# Refining a nanobody against ATP synthase subunit delta

The target is ATP synthase subunit delta from Gammaproteobacteria.

Target sequence: MASYTTIARPYAKAIFELAQAGKAYAAWSEALALLAQVVSDERVKVMLKNPNAARAQRAEILLAIIEGNVNKSIVTQVNNTLSLLAENGRLLVLPAIAESYEALRAEAESSITAIVIAAQPVESQQLTAIADALGKRLSKKVTIEQEIDPSLIGGAIIKAGDWVIDGSVKGQLTKLAQTLIR

Starting nanobody, numbered sequentially along the chain: QVQLQESGGGLVQAGGSLRLSCTTSGLTSKAYYLSWFRQAPGEEREFVGAILWAPDYTDYADSVKGRFTISRDNAKNTFYLQMNSLKTEDTAVYYCAAEDLRGIITGKDETYWGQGTQVTVSS

The predicted pose of the binder on its target:
């Protein structure tokens, strides 16, 4: 028999991808927390365990309980998710889905992509050192992508979100020229 | 505002049948849990059964399973308790109740009760 955690993983991943695409992590956390709370109610559990209850009507009732507290931007996606879980007999898995979703959200929010722009390819050992240093500074996991820009002459520019660190030779020469111009 | 009114109580011989009605008003969502309770003299109010939104979802106390059936007529805003094979121990005041399940997430515990209807089963 598969555990609720095992069953929950593909659903949580699908929900996480919707939340990521829609930039709606917090809205989905709120909706899933409400659903986990509702399916933990004993009266609701009795309904969800009843083999004779119509599956589509189960999704309608859960939605009716929470919809006034669900962000309008995701309510259609929440309804569709409930309908799918109901069709597959998986509504009782919602607390495990919420837990797995929060783990995926936490991982995503703890990471950032940094772009290293250099005149020459940077060795992977150096890229790893840059990722580690940025990770400590930002308190995040850093994934490095590199780009080649021969016009830099030497050194590198590092971009991570809104951060820019310009350690290029081109940048240093430009700064020096600005200082000499009145 | 939510209001409930029972009807259909009365005197019936053991082994007979009776149907109670609960007429509702002011229910503003699909999320109401509709139930029947009963209370015999000197006893606590006991759950009899419940229905939610669709007729396919019902739940019953063990003491009435197979004898009692709850149904709903949404067009009349009424739900019913059909009682068959009645026993003298079914004698009680029967109450209908409505609870807004949105209270699960709001923390408000609002249960609305009818005034009750007497059912007496004679041997």
């Amino acid at each position: 028999m598969a555990s609720y955690t095992t069953i929950a993983r593909p659903y949580a991943k699908a929900i996480f991808e919707l939340a990521q695409a829609g930039k709606a992590y917090a809205a989905w956390s709120e909706a899933l927390a409400l659903l986990a709370q509702v399916v933990s109610d004993e009266r609701v559990k009795v309904m969800l365990k009843n083999p004779n209850a119509a599956r589509a009507q189960r999704a309608e009732i859960l939605l009716a309980i929470i919809e006034g507290n669900v962000n309008k931007s995701i309510v259609t996606q929440v309804n569709n998710t409930l309908s799918l879980l109901a069709e597959n007999g998986r509504l009782l898995v919602l607390p495990a889905i919420a837990e797995s979703y929060e783990a995926l959200r936490a991982e995503a929010e703890s990471s950032i992509t940094a772009i290293v722009i250099a005149a020459q390819p940077v060795e992977s050992q150096q890229l790893t050192a840059i990722a580690d240093a940025l990770g400590k500074r930002l308190s995040k996991k850093v994934t490095i992508e590199q780009e080649i820009d021969p016009s830099l002459i030497g050194g590198a520019i590092i971009k991570a979100g809104d951060w820019v660190i310009d350690g290029s030779v081109k940048g240093q020469l430009t700064k020096l020229a600005q200082t000499l111009i009145r | 505002q939510v209001q409930l009114q029972e009807s259909g109580g009365g005197l019936v011989q053991a082994g007979g049948s009776l149907r109670l009605s609960c007429t509702t008003s002011g229910l503003t969502s699909k999320a109401y849990y509709l139930s029947w309770f009963r209370q015999a003299p000197g006893e606590e109010r006991e759950f009899v059964g419940a229905i939610l939104w669709a007729p396919d979802y019902t739940d019953y106390a063990d003491s009435v399973k197979g004898r009692f059936t709850i149904s709903r007529d949404n067009a009349k805003n009424t739900f019913y308790l059909q009682m068959n094979s009645l026993k003298t121990e079914d004698t009680a005041v029967y109450y209908c109740a409505a609870e807004d399940l949105r209270g699960i997430i709001t923390g408000k515990d609002e249960t609305y009760w009818g005034q009750g209807t007497q059912v007496t089963v004679s041997s």

All structures and binding effects described here are computed predictions, not measurements.

## CDR2 and CDR3 near target Ile61 and Arg43

The first variant, L52I/E99Q, is predicted to be advantageous. In CDR2, Ile52 rests against target Met47 and Ile61, as leucine does. In CDR3, Gln99 replaces the glutamate's salt bridge to target Arg43 with a hydrogen bond. Binder Leu101 also gains contact with Arg43, and the backbone of binder Asp56 bonds to target Asn50.

A neutral amide may cost less to bury than a carboxylate, but neither mutation can be credited alone. Both enter the parent sequence, the running best against which each variant is compared.

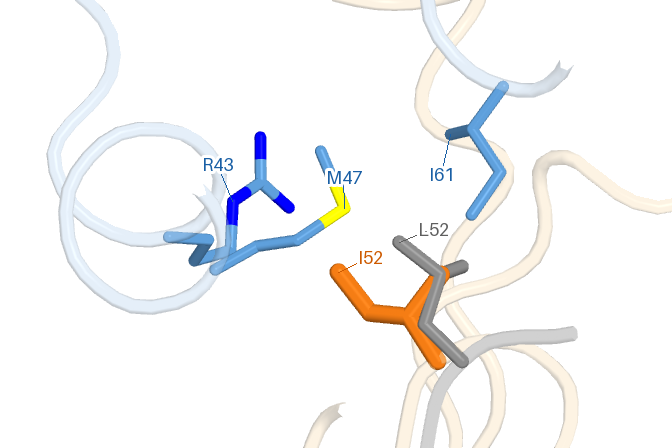
L52I near target Arg43, Met47 and Ile61, with the old side chain gray, the new one orange and target residues blue. Throughout, dashed lines are the polar contacts of just the one model drawn; the text follows the consensus of the predictions, so the two can differ.

P55F, in CDR2, is also predicted to be advantageous. Proline has no lasting contact with the target, whereas Phe55 lies across target Gln57, Glu60, Ile61 and Ala64, along one face of a helix. Covering this surface with a broad nonpolar ring probably outweighs the packing lost at binder Ala31 and Ile52. Phe55 joins the parent sequence.

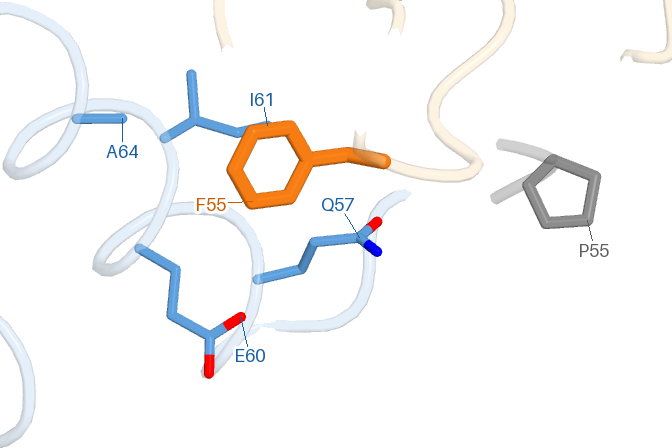
P55F against target Gln57, Glu60, Ile61 and Ala64, with the old binder laid onto the new pose.

## CDR3 around target Gln37 and Arg43

I104L is predicted to be damaging. Leu104 keeps the backbone hydrogen bond to target Gln37 and still meets Val38 and Asp41, but lacks isoleucine's packing against Gln37. The backbone bond from binder Thr58 to target Asn50 also disappears. Since these side chains are the same size, the position of the branch likely matters. Ile104 stays.

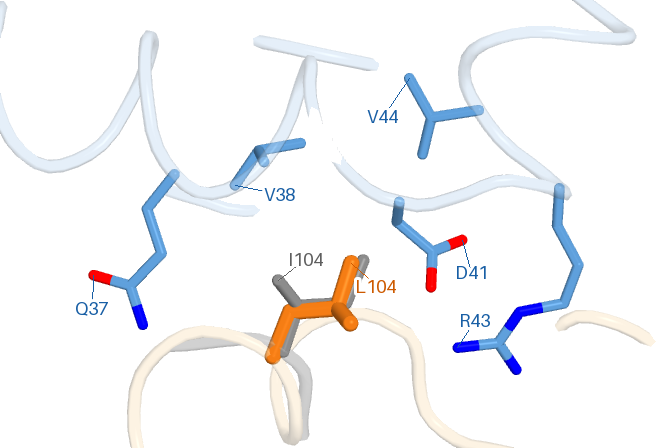
I104L among target Gln37, Val38, Asp41, Arg43 and Val44.

For Q99D/L101D, the predicted effect is severely damaging. In the parent sequence, Gln99 hydrogen bonds to target Arg43, and Leu101 sits against target Arg43 and Ile65. The variant cannot be placed reliably on the target, so its contacts are unknown. Aspartates might seem natural partners for an arginine, but Asp101 removes a hydrophobic side chain and may put a charge where it is costly to bury. Neither mutation is kept.

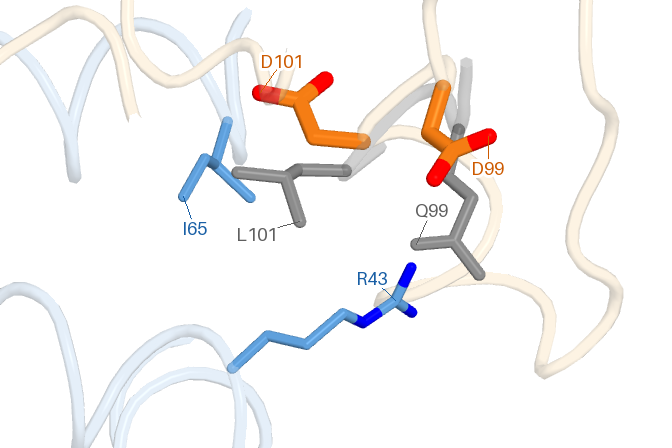
Q99D/L101D with target Arg43 and Ile65.

## Contacts around target Met47 and Asp41

Y57I/D109N is predicted to be tolerated, with essentially no change. In CDR2, Ile57 preserves tyrosine's contacts with target Met47, Asn50 and Ala53 and adds Ile61. In CDR3, Asn109 gives up the aspartate's salt bridge to target Arg43, but also removes a negative charge close to target Asp41. These effects may offset one another. The parent sequence retains Tyr57 and Asp109.

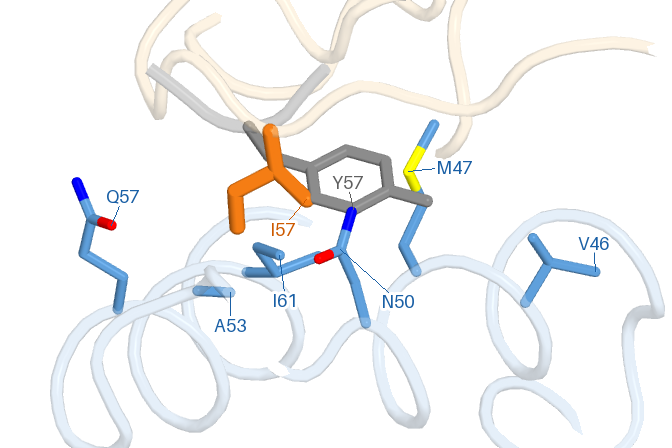
Y57I beside target Met47, Asn50, Ala53 and Ile61.

I52P is predicted to be strongly damaging. Pro52 touches target Met47 instead of Ile61, while binder Ala31 and Tyr33 gain packing, so the contacts alone do not explain so large a loss. Proline restricts the backbone and lacks an amide hydrogen, which could disturb the shape of CDR2. Ile52 remains.

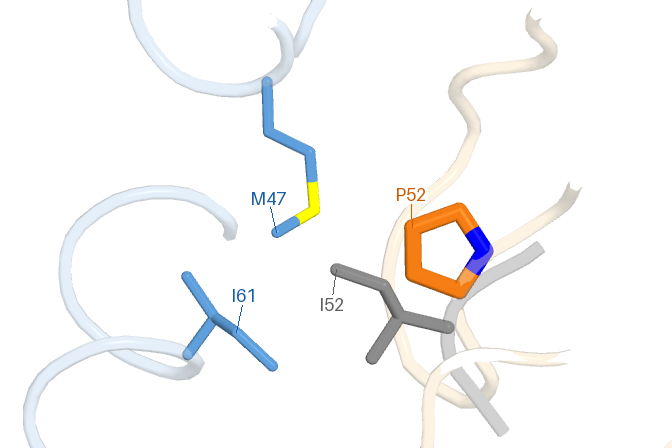
I52P with target Met47 and Ile61.

## CDR1 and CDR3 at target Ala64 and Ile65

The CDR1 mutation A31L is predicted to be tolerated, making no appreciable difference. Alanine only grazes target Ala64 and Ile65, and the longer leucine settles against both. Elsewhere, binder Gln99 gains packing with target Arg43, while binder Ile105 loses target Asn69. Fuller contact at one spot need not improve the whole interface, and the parent sequence keeps Ala31.

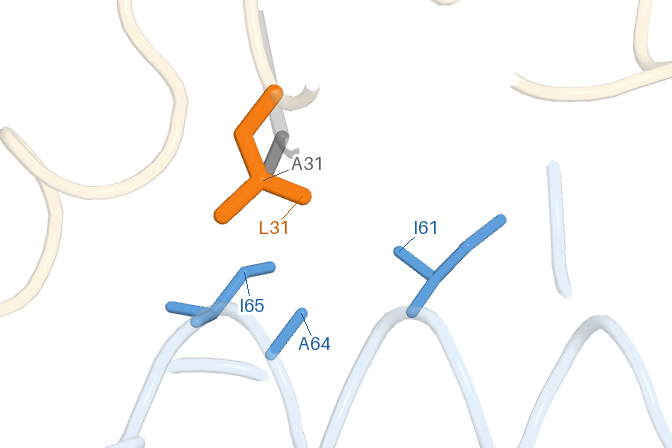
A31L facing target Ile61, Ala64 and Ile65.

K30S/L101D comes out as severely damaging in the prediction. Binder Lys30 only brushes target Ala64 in the parent sequence, whereas Leu101 lies against target Arg43 and Ile65. No dependable binding arrangement emerges for the variant. L101D is the likelier cause, since both variants carrying it behave this way, although neither isolates it. Both mutations are discarded.

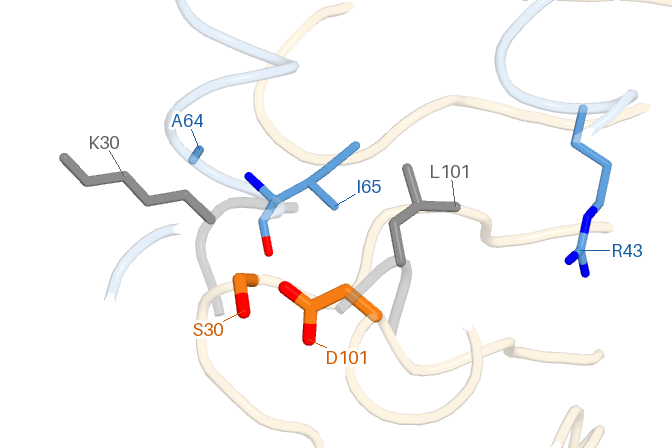
K30S/L101D with target Arg43, Ala64 and Ile65.

## The target helix around Gln57, and CDR3 contacts

F55V is predicted to be damaging. Val55 still reaches target Gln57 and Ile61, but not Glu60 or Ala64, which phenylalanine also covers. Binder Ile52 regains target Met47, while binder Thr58 loses its backbone bond to target Asn50. The result supports the idea that the ring's breadth is useful on this helix, and Phe55 stays.

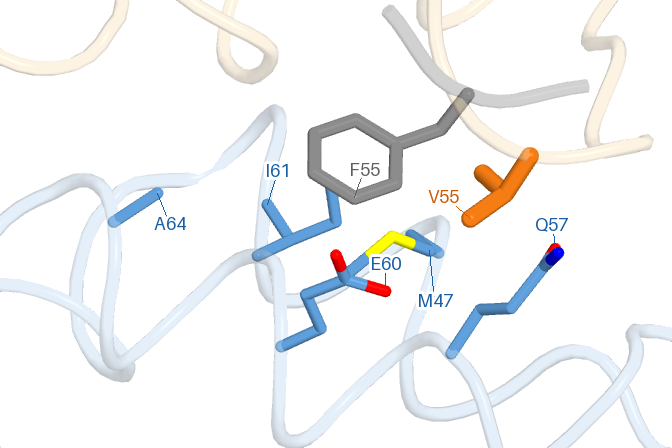
F55V along target Gln57, Glu60, Ile61 and Ala64.

With F55L/Q99M, the predicted outcome is strongly damaging. Of the target residues under the phenylalanine, Leu55 retains only Ile61. Met99 leans on target Arg43 without glutamine's hydrogen bond, and binder Tyr33 and Leu101 both lose contact with that arginine, although Leu101 picks up target Met47. Because separate patches change together, the loss cannot be assigned to either mutation. The parent sequence is unchanged.

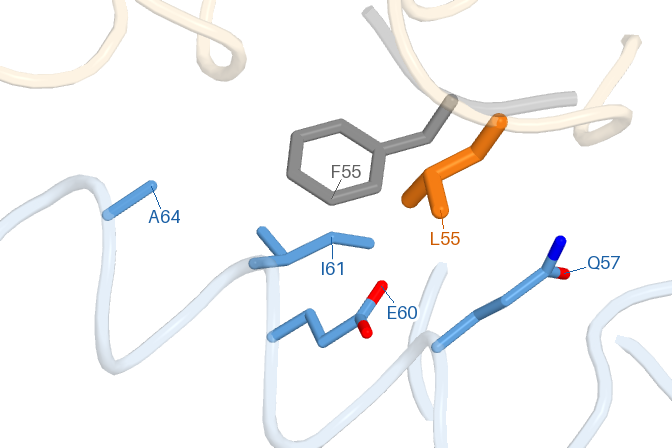
F55L next to target Gln57, Glu60, Ile61 and Ala64.

Y57R is predicted to be highly damaging. Binder Arg57 keeps tyrosine's contacts with target Met47 and Ala53, loses Asn50, and reaches Gln57 and Ile61. It also hydrogen bonds to target Gln57 and the backbone of target Ala54, while binder Phe55 loses its packing against Gln57.

New hydrogen bonds do not guarantee a gain. Here they may fail to repay the cost of taking a charged group out of water and disturbing Phe55. Tyr57 is retained.

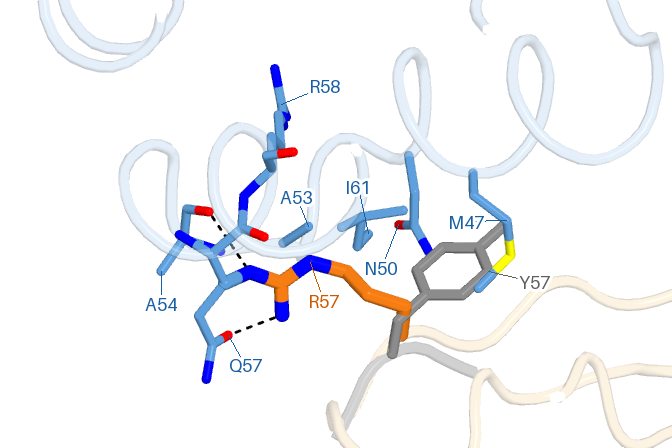
Y57R among target Met47, Asn50, Ala53, Ala54, Gln57 and Ile61.

The pair Y57L/I104Q is predicted to be damaging. Leu57 meets target Ala53 and Gln57 but lets go of Met47 and Asn50, which both tyrosine and isoleucine reach. Gln104 preserves the backbone bond to target Gln37 and the contacts with Val38 and Asp41, yet, like Leu104, no longer packs against Gln37. Either loss could contribute, despite some new contacts elsewhere, and neither mutation is carried forward.

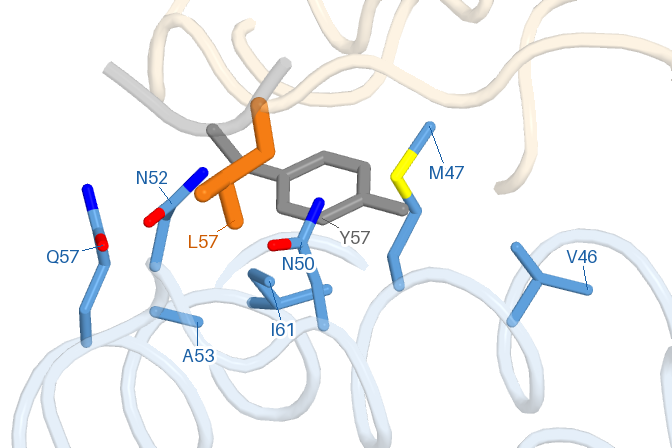
Y57L near target Met47, Asn50, Ala53 and Gln57.

## CDR2 and the CDR3 contact with target Leu34

A54G/I105V is predicted to be advantageous. Binder position 54 makes no steady target contact as either alanine or glycine. Ile105 touches target Leu34, Ile66 and Asn69, while the smaller Val105 keeps only Leu34. The contacts do not account for the gain. Glycine might ease the CDR2 backbone beside Phe55, or valine might fit with less strain, but the variant does not separate these possibilities. Both mutations pass into the parent sequence.

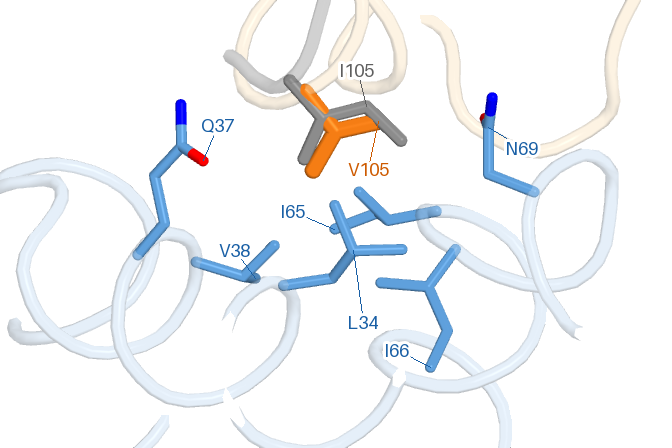
I105V with target Leu34, Val38, Ile66 and Asn69.

## CDR1 and CDR3 against target Arg43

In CDR1, Y33L is predicted to be tolerated, leaving the design about level with its parent. Leu33 rests on target Arg43 as tyrosine does, which suggests that an aromatic ring is not essential here. Binder Gln99 loses its hydrogen bond to Arg43 without an evident net penalty, so that bond may contribute little. The parent sequence keeps Tyr33.

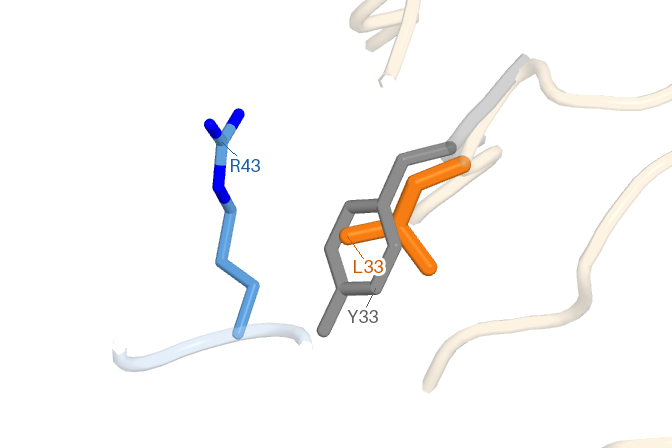
Y33L beside target Arg43.

L101V is predicted to be severely damaging. Leu101 spans target Arg43 and Ile65, whereas the valine variant yields no trustworthy model of the complex. Valine is hydrophobic too, but it is shorter and branches closer to the backbone. This single mutation suggests that the position needs leucine's reach and shape as well as its nonpolar character. Leu101 stays.

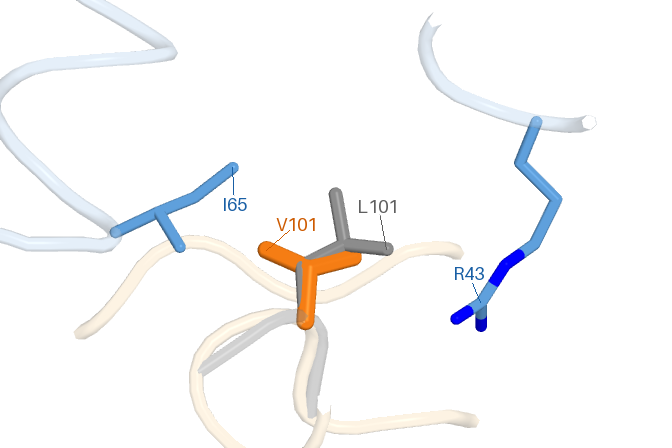
L101V with target Arg43 and Ile65.

## The whole interface

The best design carries L52I/A54G/P55F/E99Q/I105V. Together these mutations are predicted to be strongly advantageous over the starting nanobody, and the interface is modelled with confidence.

Final sequence: QVQLQESGGGLVQAGGSLRLSCTTSGLTSKAYYLSWFRQAPGEEREFVGAIIWGFDYTDYADSVKGRFTISRDNAKNTFYLQMNSLKTEDTAVYYCAAQDLRGIVTGKDETYWGQGTQVTVSS

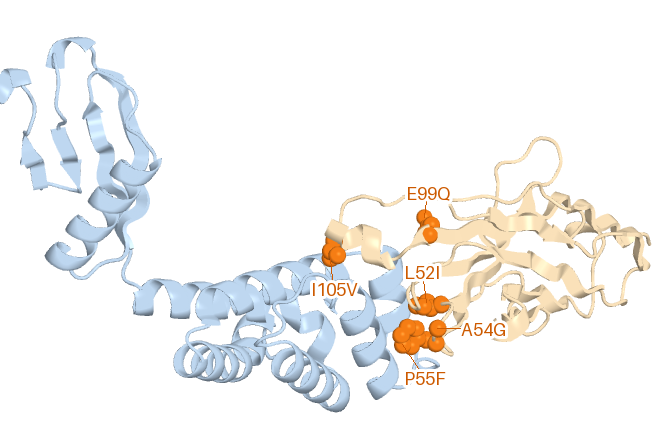
The whole final complex, with the target pale blue, the binder pale orange and side chains that differ from the start as orange spheres.

The predictions favor a binder that covers this target's helices with well-fitted hydrophobic side chains. In CDR3, that means leucine at 101 against target Arg43 and Ile65, and isoleucine at 104 against target Gln37, Val38 and Asp41. In CDR2, they favor a broad phenylalanine ring at 55 along the target helix from Gln57 to Ala64, and an uncharged residue at 57, such as tyrosine or isoleucine, that reaches target Met47, Asn50 and Ala53.

Binder Ile52 with Gln99, and Gly54 with Val105, are favored as pairs, with their individual contributions unresolved. Binder positions 31 and 33 accept leucine without benefit.

The predictions argue against proline at binder position 52, smaller aliphatic residues at 55, arginine at 57, valine or aspartate at 101, and replacements at 104 that give up packing against target Gln37. Even around the positively charged target Arg43, they favor preserving nonpolar packing over adding negative charge.